# Antibody Fv edits against a bacterial BrnT family toxin

The antibody covered a stretch of strands and an adjoining acidic loop on its target, a bacterial BrnT family toxin. Nothing was measured in the lab: the structures were computed, and each effect was judged from the modelled interface.

Target: MHYIHTIDGVKPTFDPKKNAINLRRHKVSLTEGDGVLNDPLALTIEDDTAEGEQRFISIGMNSFGRLMVVVYTHRGENLRFISVRHAEPKERRAYEKGI

Starting Fv: VH: QVQLQESGPGLVAPSQSLSITCTVSGFSLTDKNVNWVRQPPGKGLEWLGMIWRKGSTNYNSALKSRLSISKDNSKSQVFLKMNSLHTDDTARYYCARQGNLRLDYWGQGTTVTVSS VL: DIVLTQSPASLSASVGETVTITCRASGNILKHLAWYQQKQGKSPQLLVYYASKLADGVPSRFSGSGSGTQYSLKINSLQPDDFGSYYCQHVSNEKTFGGGTKLEIK

Here is the predicted structure of the unmutated complex.
Amino acid sequence: MHYIHTIDGVKPTFDPKKNAINLRRHKVSLTEGDGVLNDPLALTIEDDTAEGEQRFISIGMNSFGRLMVVVYTHRGENLRFISVRHAEPKERRAYEKGI
Amino acid sequence: QVQLQESGPGLVAPSQSLSITCTVSGFSLTDKNVNWVRQPPGKGLEWLGMIWRKGSTNYNSALKSRLSISKDNSKSQVFLKMNSLHTDDTARYYCARQGNLRLDYWGQGTTVTVSS
Amino acid sequence: DIVLTQSPASLSASVGETVTITCRASGNILKHLAWYQQKQGKSPQLLVYYASKLADGVPSRFSGSGSGTQYSLKINSLQPDDFGSYYCQHVSNEKTFGGGTKLEIK
Repeated sequence: MHYIHTIDGVKPTFDPKKNAINLRRHKVSLTEGDGVLNDPLALTIEDDTAEGEQRFISIGMNSFGRLMVVVYTHRGENLRFISVRHAEPKERRAYEKGI
Repeated sequence: QVQLQESGPGLVAPSQSLSITCTVSGFSLTDKNVNWVRQPPGKGLEWLGMIWRKGSTNYNSALKSRLSISKDNSKSQVFLKMNSLHTDDTARYYCARQGNLRLDYWGQGTTVTVSS
Repeated sequence: DIVLTQSPASLSASVGETVTITCRASGNILKHLAWYQQKQGKSPQLLVYYASKLADGVPSRFSGSGSGTQYSLKINSLQPDDFGSYYCQHVSNEKTFGGGTKLEIK
């Protein structure tokens, strides 16, 4: 099952196998990361645990107003969501401070 | 006191191989990725490739068949090798440390001239 | 792959003026953009990362801005030491640089 969203001219994609893993691990679909990268208050860092492919971590509000953490990569001109989860209390505090 | 310093051969003949060493200090190669960038005379910057903390590599796709990057963590050295040199490989070659979303420290660069 | 187009390719300005250099990306780069200064004969030095964050030690007369596909570097109150070349970079797997902007001080 594949599905793709467009966000401000950015079209994120996801691997169905990775979505199934994300559902088991975090109990949310990768599609629930939609909108996070459009949040003007989103906080972004590079994932320092990555190897071989750059990954980025963003904390921001999704299209439903829930604070999520998204791990993603650039694949050409597309974005690929790798992991989506709810923000934890420490991450929520960081988002609210804007740091 | 983060420092990177490149050392290379200066002059190399076409069709030969180029080897450049980047010696780093003030950080560990197990903690940071290192990138290679070159600049032909009078031209802009061109990314060549990188080596990750654990030794994975990525290369500029246009040059990938000719490039090899490796490192020795214990010696704090990163190595760039380029095979089958052309005269248009003449450039200043830099190594640079990767920080979060940036190349935060650069070496002084070393000039390599490919000429008959 | 992302292409970065810098403009202008060169400009001249007087000490004390304010200049703006632009960098346009072929697709949304999500502020994953850095700016570097290269003085003649020297290596590049980081000025700005994440589109707008100043690197340590960079004077506040430098500022970066932008989002999506459009980014700018602004230099207020130009000083003689500011001449040289400026490069934007998409800081991702592709690591693409813009073509550069040469700033000459009159």

Binder residues are labelled heavy or light, and all others belong to the target. Numbering is sequential along each chain. Each round edited the incumbent, the best design up to then.

## Heavy tryptophan 52 to phenylalanine; light leucine 30 and histidine 32 to phenylalanine, lysine 95 to tyrosine

This round was predicted to be very damaging and was discarded. Heavy Trp52, in CDR-H2, had lain along the loop from Ala50 to Gln54, and light His32 had hydrogen-bonded to His74, which phenylalanine cannot do. No reliable pose emerged, leaving the cause unclear.

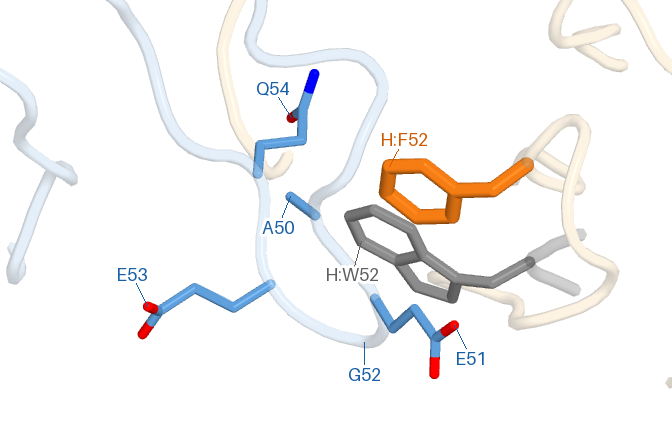
Heavy tryptophan 52 to phenylalanine beside Ala50–Gln54, with the old side chain gray, the new one orange and the target blue. Each close-up shows one of several predicted models, with close polar atoms joined by dashes; the discussion ignores those that don't recur across predictions.

## Heavy arginine 53 to lysine, lysine 54 to arginine, serine 56 to leucine; light asparagine 28 to threonine

These edits were predicted to be tolerated, without gain, so the incumbent stayed. Heavy Lys53 kept the hydrogen bond to the Asp48 backbone. Heavy Leu56 lost a side-chain bond to Glu51 and light Thr28 lost one to Asp8, though new contacts elsewhere may have compensated.

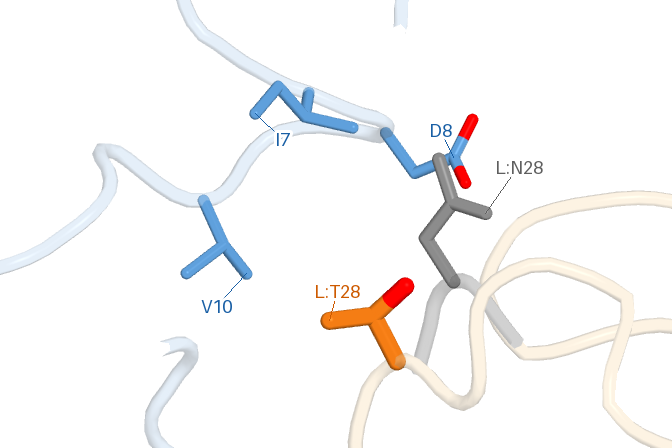
Light asparagine 28 to threonine near Ile7, Asp8 and Val10.

## Light leucine 30 to phenylalanine

The variant was a better predicted binder and became the incumbent. In CDR-L1, leucine had touched His74 and Leu79. Phenylalanine left His74 and reached Ile7, Val10 and Leu37 as well as Leu79, probably filling this hydrophobic patch more completely.

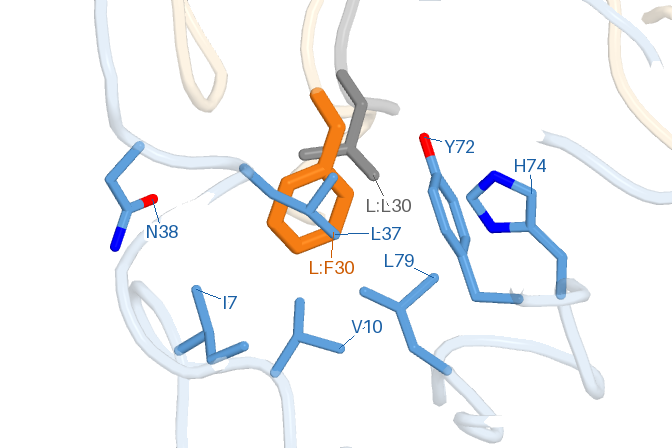
Light leucine 30 to phenylalanine among Ile7, Val10, Leu37, His74 and Leu79.

## Heavy arginine 53 to leucine; light lysine 95 to tyrosine

The pair was predicted to destabilize the complex severely and was dropped. Heavy Arg53 had hydrogen-bonded to the Asp48 backbone, and light Lys95 to Gln54. Both edits removed positive charge near an acidic loop, but without a dependable pose neither could be singled out.

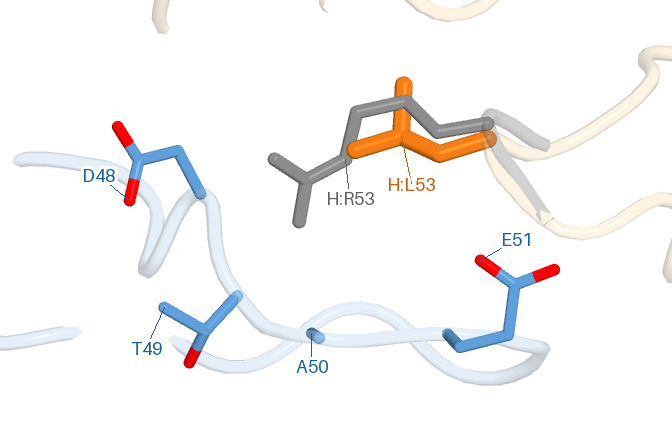
Heavy arginine 53 to leucine near Asp48–Glu51, overlaid on the earlier design's pose.

## Heavy glycine 99 to serine; light tyrosine 50 to tryptophan, valine 91 to tryptophan, serine 92 to arginine

This set was expected to hurt and was not kept. Light Trp50 lost tyrosine's hydrogen bond to Thr44, and light Trp91 lost the backbone bond to Gln54. Light Arg92 reached the Gly76 backbone, but CDR-H3, home to heavy Ser99, lost contacts with Glu46. Added bulk may have shifted the fit.

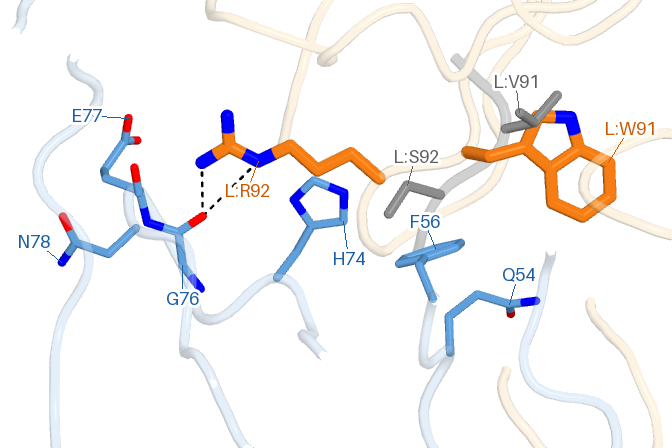
Light serine 92 to arginine and valine 91 to tryptophan near Gln54, Phe56, His74 and Gly76.

## Light phenylalanine 30 to lysine

The edit was computed to be strongly unfavorable, and phenylalanine stayed. Lysine still touched Leu37 and Leu79 and hydrogen-bonded to Asn38, but gave up Ile7 and Val10. A flexible, charged chain probably suited the patch poorly.

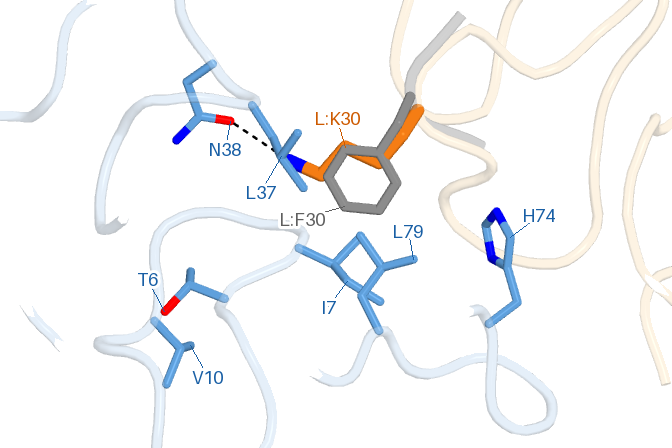
Light phenylalanine 30 to lysine near Ile7, Val10, Leu37, Asn38 and Leu79.

## Heavy tryptophan 52 to aspartate

Aspartate gave a far poorer predicted binder and was rejected. No trustworthy pose remained. The edit removed a broad ring from the loop and probably brought an unwelcome negative charge near Glu51 and Glu53.

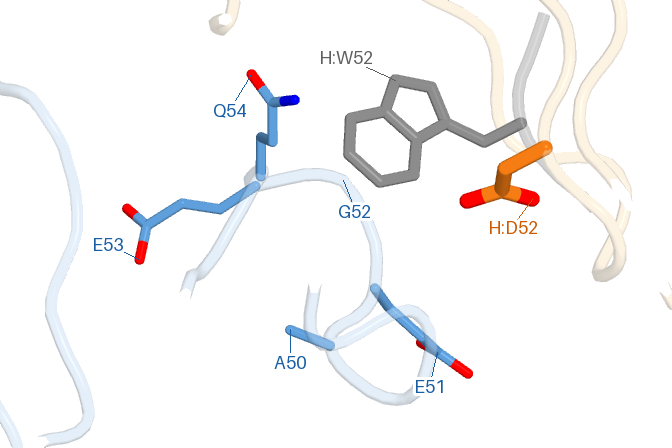
Heavy tryptophan 52 to aspartate beside Ala50–Gln54.

## Heavy glutamine 98 to tyrosine; light asparagine 93 to leucine

Together these were predicted to be advantageous, and both entered the incumbent. In CDR-H3, glutamine had hydrogen-bonded only to Glu46, whereas tyrosine also packed against it and bonded to Gln54. In CDR-L3, light Leu93 traded a hydrogen bond to the His74 backbone for packing on that residue. Either edit could have supplied the gain.

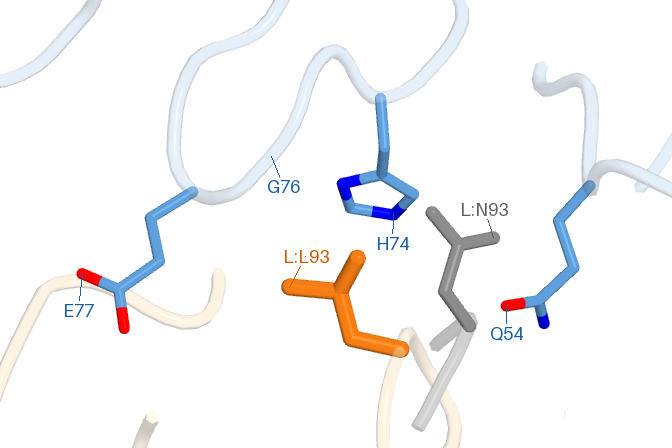
Light asparagine 93 to leucine near Gln54, His74, Gly76 and Glu77.

## Light valine 91 to asparagine

Asparagine was expected to hurt, so valine remained. The backbone bond to Gln54 disappeared, leaving only glancing contacts, and light Leu93 came off His74. Valine's compact, branched shape may have held CDR-L3 in position.

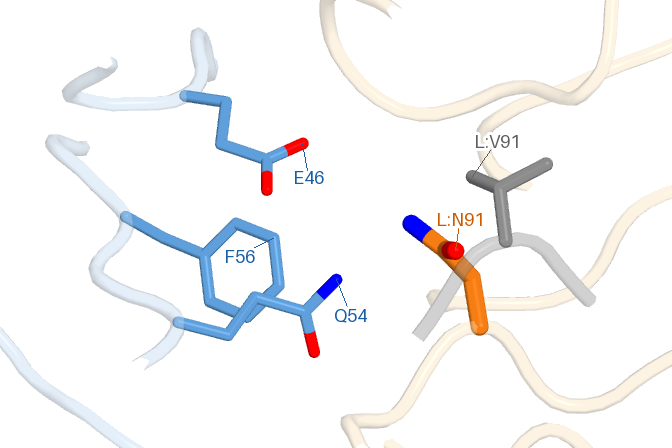
Light valine 91 to asparagine near Glu46, Gln54 and Phe56.

## Heavy asparagine 33 to arginine, tryptophan 52 to tyrosine

The computed effect was neutral, and the incumbent stood. In CDR-H1, asparagine had made no lasting contact, while arginine formed a salt bridge with Glu46 and packed against Asp48. Heavy Tyr52 covered Ala50 through Glu53 and bonded to the Glu53 backbone. Lost contacts, including heavy Gly55's bond to Glu51, may have offset these additions.

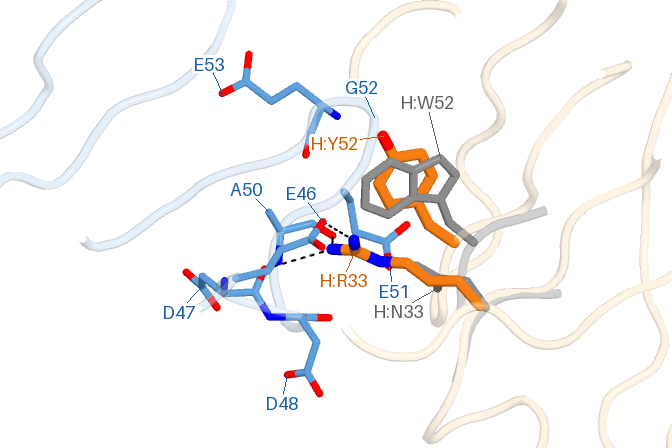
Heavy tryptophan 52 to tyrosine and asparagine 33 to arginine near Glu46, Asp48 and Ala50–Glu53.

## Heavy tryptophan 52 to asparagine, arginine 53 to histidine, lysine 54 to arginine; light serine 92 to glutamine

This combination was predicted to be severely damaging and was set aside. The original residues had contacted Asp48, Ala50–Gln54 and His74, but the variant had no credible pose. Losing the heavy Trp52 ring was a plausible cause, though it was not isolated here.

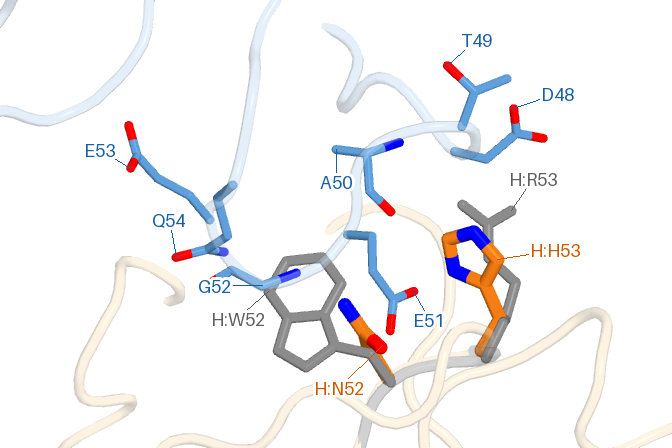
Heavy tryptophan 52 to asparagine and arginine 53 to histidine near Asp48–Gln54, overlaid on the earlier design's pose.

## Heavy leucine 101 to glycine; light leucine 93 to threonine

The result was a poorer predicted binder and went no further. Both positions kept their backbone hydrogen bonds, but heavy Gly101 no longer touched Phe56, and light Thr93 no longer touched His74. The leucines' nonpolar packing apparently mattered at one or both sites.

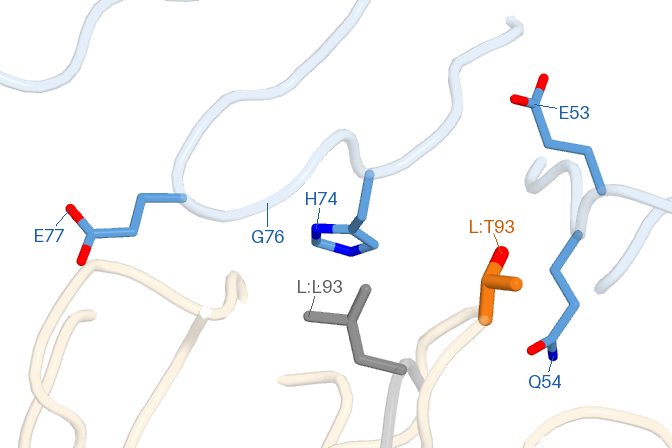
Light leucine 93 to threonine near Gln54, His74 and Gly76.

## Heavy tryptophan 52 to histidine; light leucine 93 to histidine

Predicted to destabilize the complex greatly, this pair was discarded. Heavy His52 bonded to the Asp48 and Ala50 backbones but packed only against Glu51, and neighboring CDR-H2 bonds to Glu51 and Gly52 vanished. Light His93 lost the His74 packing. The new polar contacts seemed a poor substitute for broad coverage.

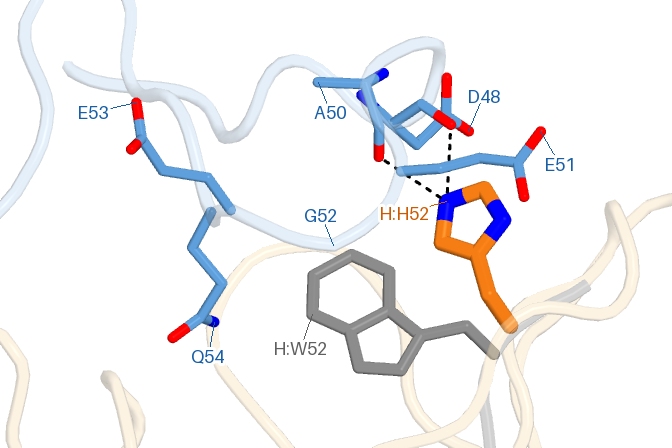
Heavy tryptophan 52 to histidine beside Asp48 and Ala50–Gln54.

## Heavy tyrosine 98 to arginine

This edit was computed to be highly unfavorable, and tyrosine was retained. Arginine formed a salt bridge with Glu46 but lost the packing against it and the bond to Gln54. Fit evidently counted for more than complementary charge here.

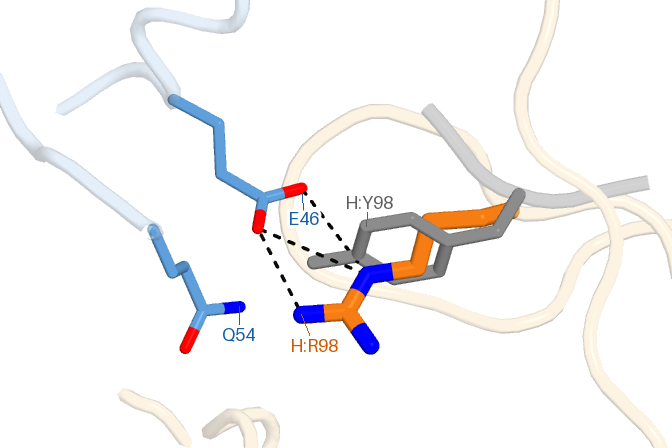
Heavy tyrosine 98 to arginine near Glu46 and Gln54.

## Heavy asparagine 33 to arginine, tryptophan 52 to tyrosine, leucine 103 to methionine; light serine 92 to alanine

The set was predicted to stabilize the complex and became the incumbent. Heavy Arg33 again paired with Glu46, now also bonding to the Asp47 and Ala50 backbones, while heavy Tyr52 bonded to the backbones of both Glu53 and Gln54. Those two edits had been neutral by themselves, so the additions presumably tipped the balance. Their own contacts did not show how: heavy position 103 still had no steady target contact, and light Ala92 packed against His74 as serine had.

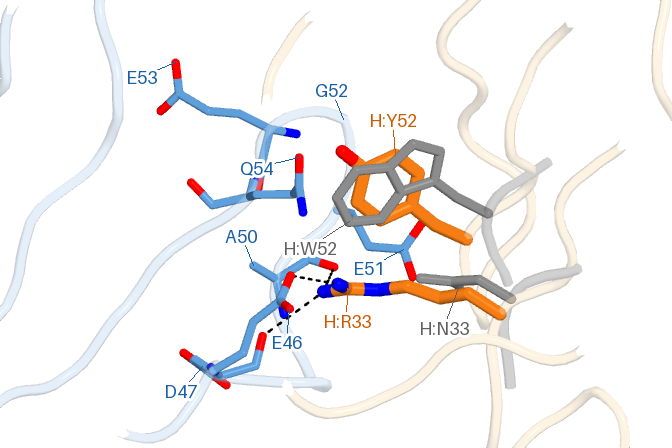
Heavy tryptophan 52 to tyrosine and asparagine 33 to arginine near Glu46, Asp47 and Ala50–Gln54.

## The resulting design

That incumbent was the best overall, a far better predicted binder than the start, with a confidently modelled interface. It carried heavy Arg33, Tyr52, Tyr98 and Met103 with light Phe30, Ala92 and Leu93.

Final Fv: VH: QVQLQESGPGLVAPSQSLSITCTVSGFSLTDKRVNWVRQPPGKGLEWLGMIYRKGSTNYNSALKSRLSISKDNSKSQVFLKMNSLHTDDTARYYCARYGNLRMDYWGQGTTVTVSS VL: DIVLTQSPASLSASVGETVTITCRASGNIFKHLAWYQQKQGKSPQLLVYYASKLADGVPSRFSGSGSGTQYSLKINSLQPDDFGSYYCQHVALEKTFGGGTKLEIK

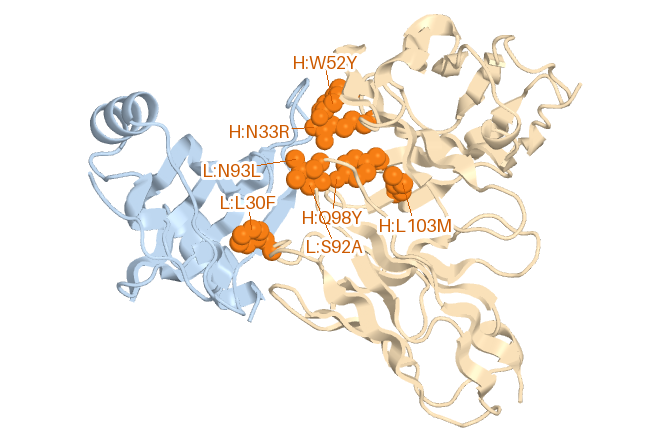
The final complex, with the target pale blue, the binder pale orange and side chains that differ from the start as orange spheres.

## What the target wanted

Along the acidic loop, the predictions favored a large aromatic at heavy 52, either tryptophan or tyrosine alongside heavy Arg33, with a basic residue at heavy 53. At Glu46 and Gln54 they favored heavy Tyr98, which combined packing with hydrogen bonds. On the nonpolar surfaces they favored light Phe30 against Val10, Leu37 and Leu79, heavy Leu101 against Phe56, and light Leu93 against His74. Light Val91 was worth keeping, and light His32, Tyr50 and Lys95 supplied hydrogen bonds.

The clearest things to avoid were aspartate at heavy 52, arginine at heavy 98, lysine at light 30 and asparagine at light 91. Phenylalanine, asparagine or histidine at heavy 52 and tyrosine at light 95 also fared badly in the predictions, though only in combinations. A new salt bridge or hydrogen bond generally did not repay lost packing.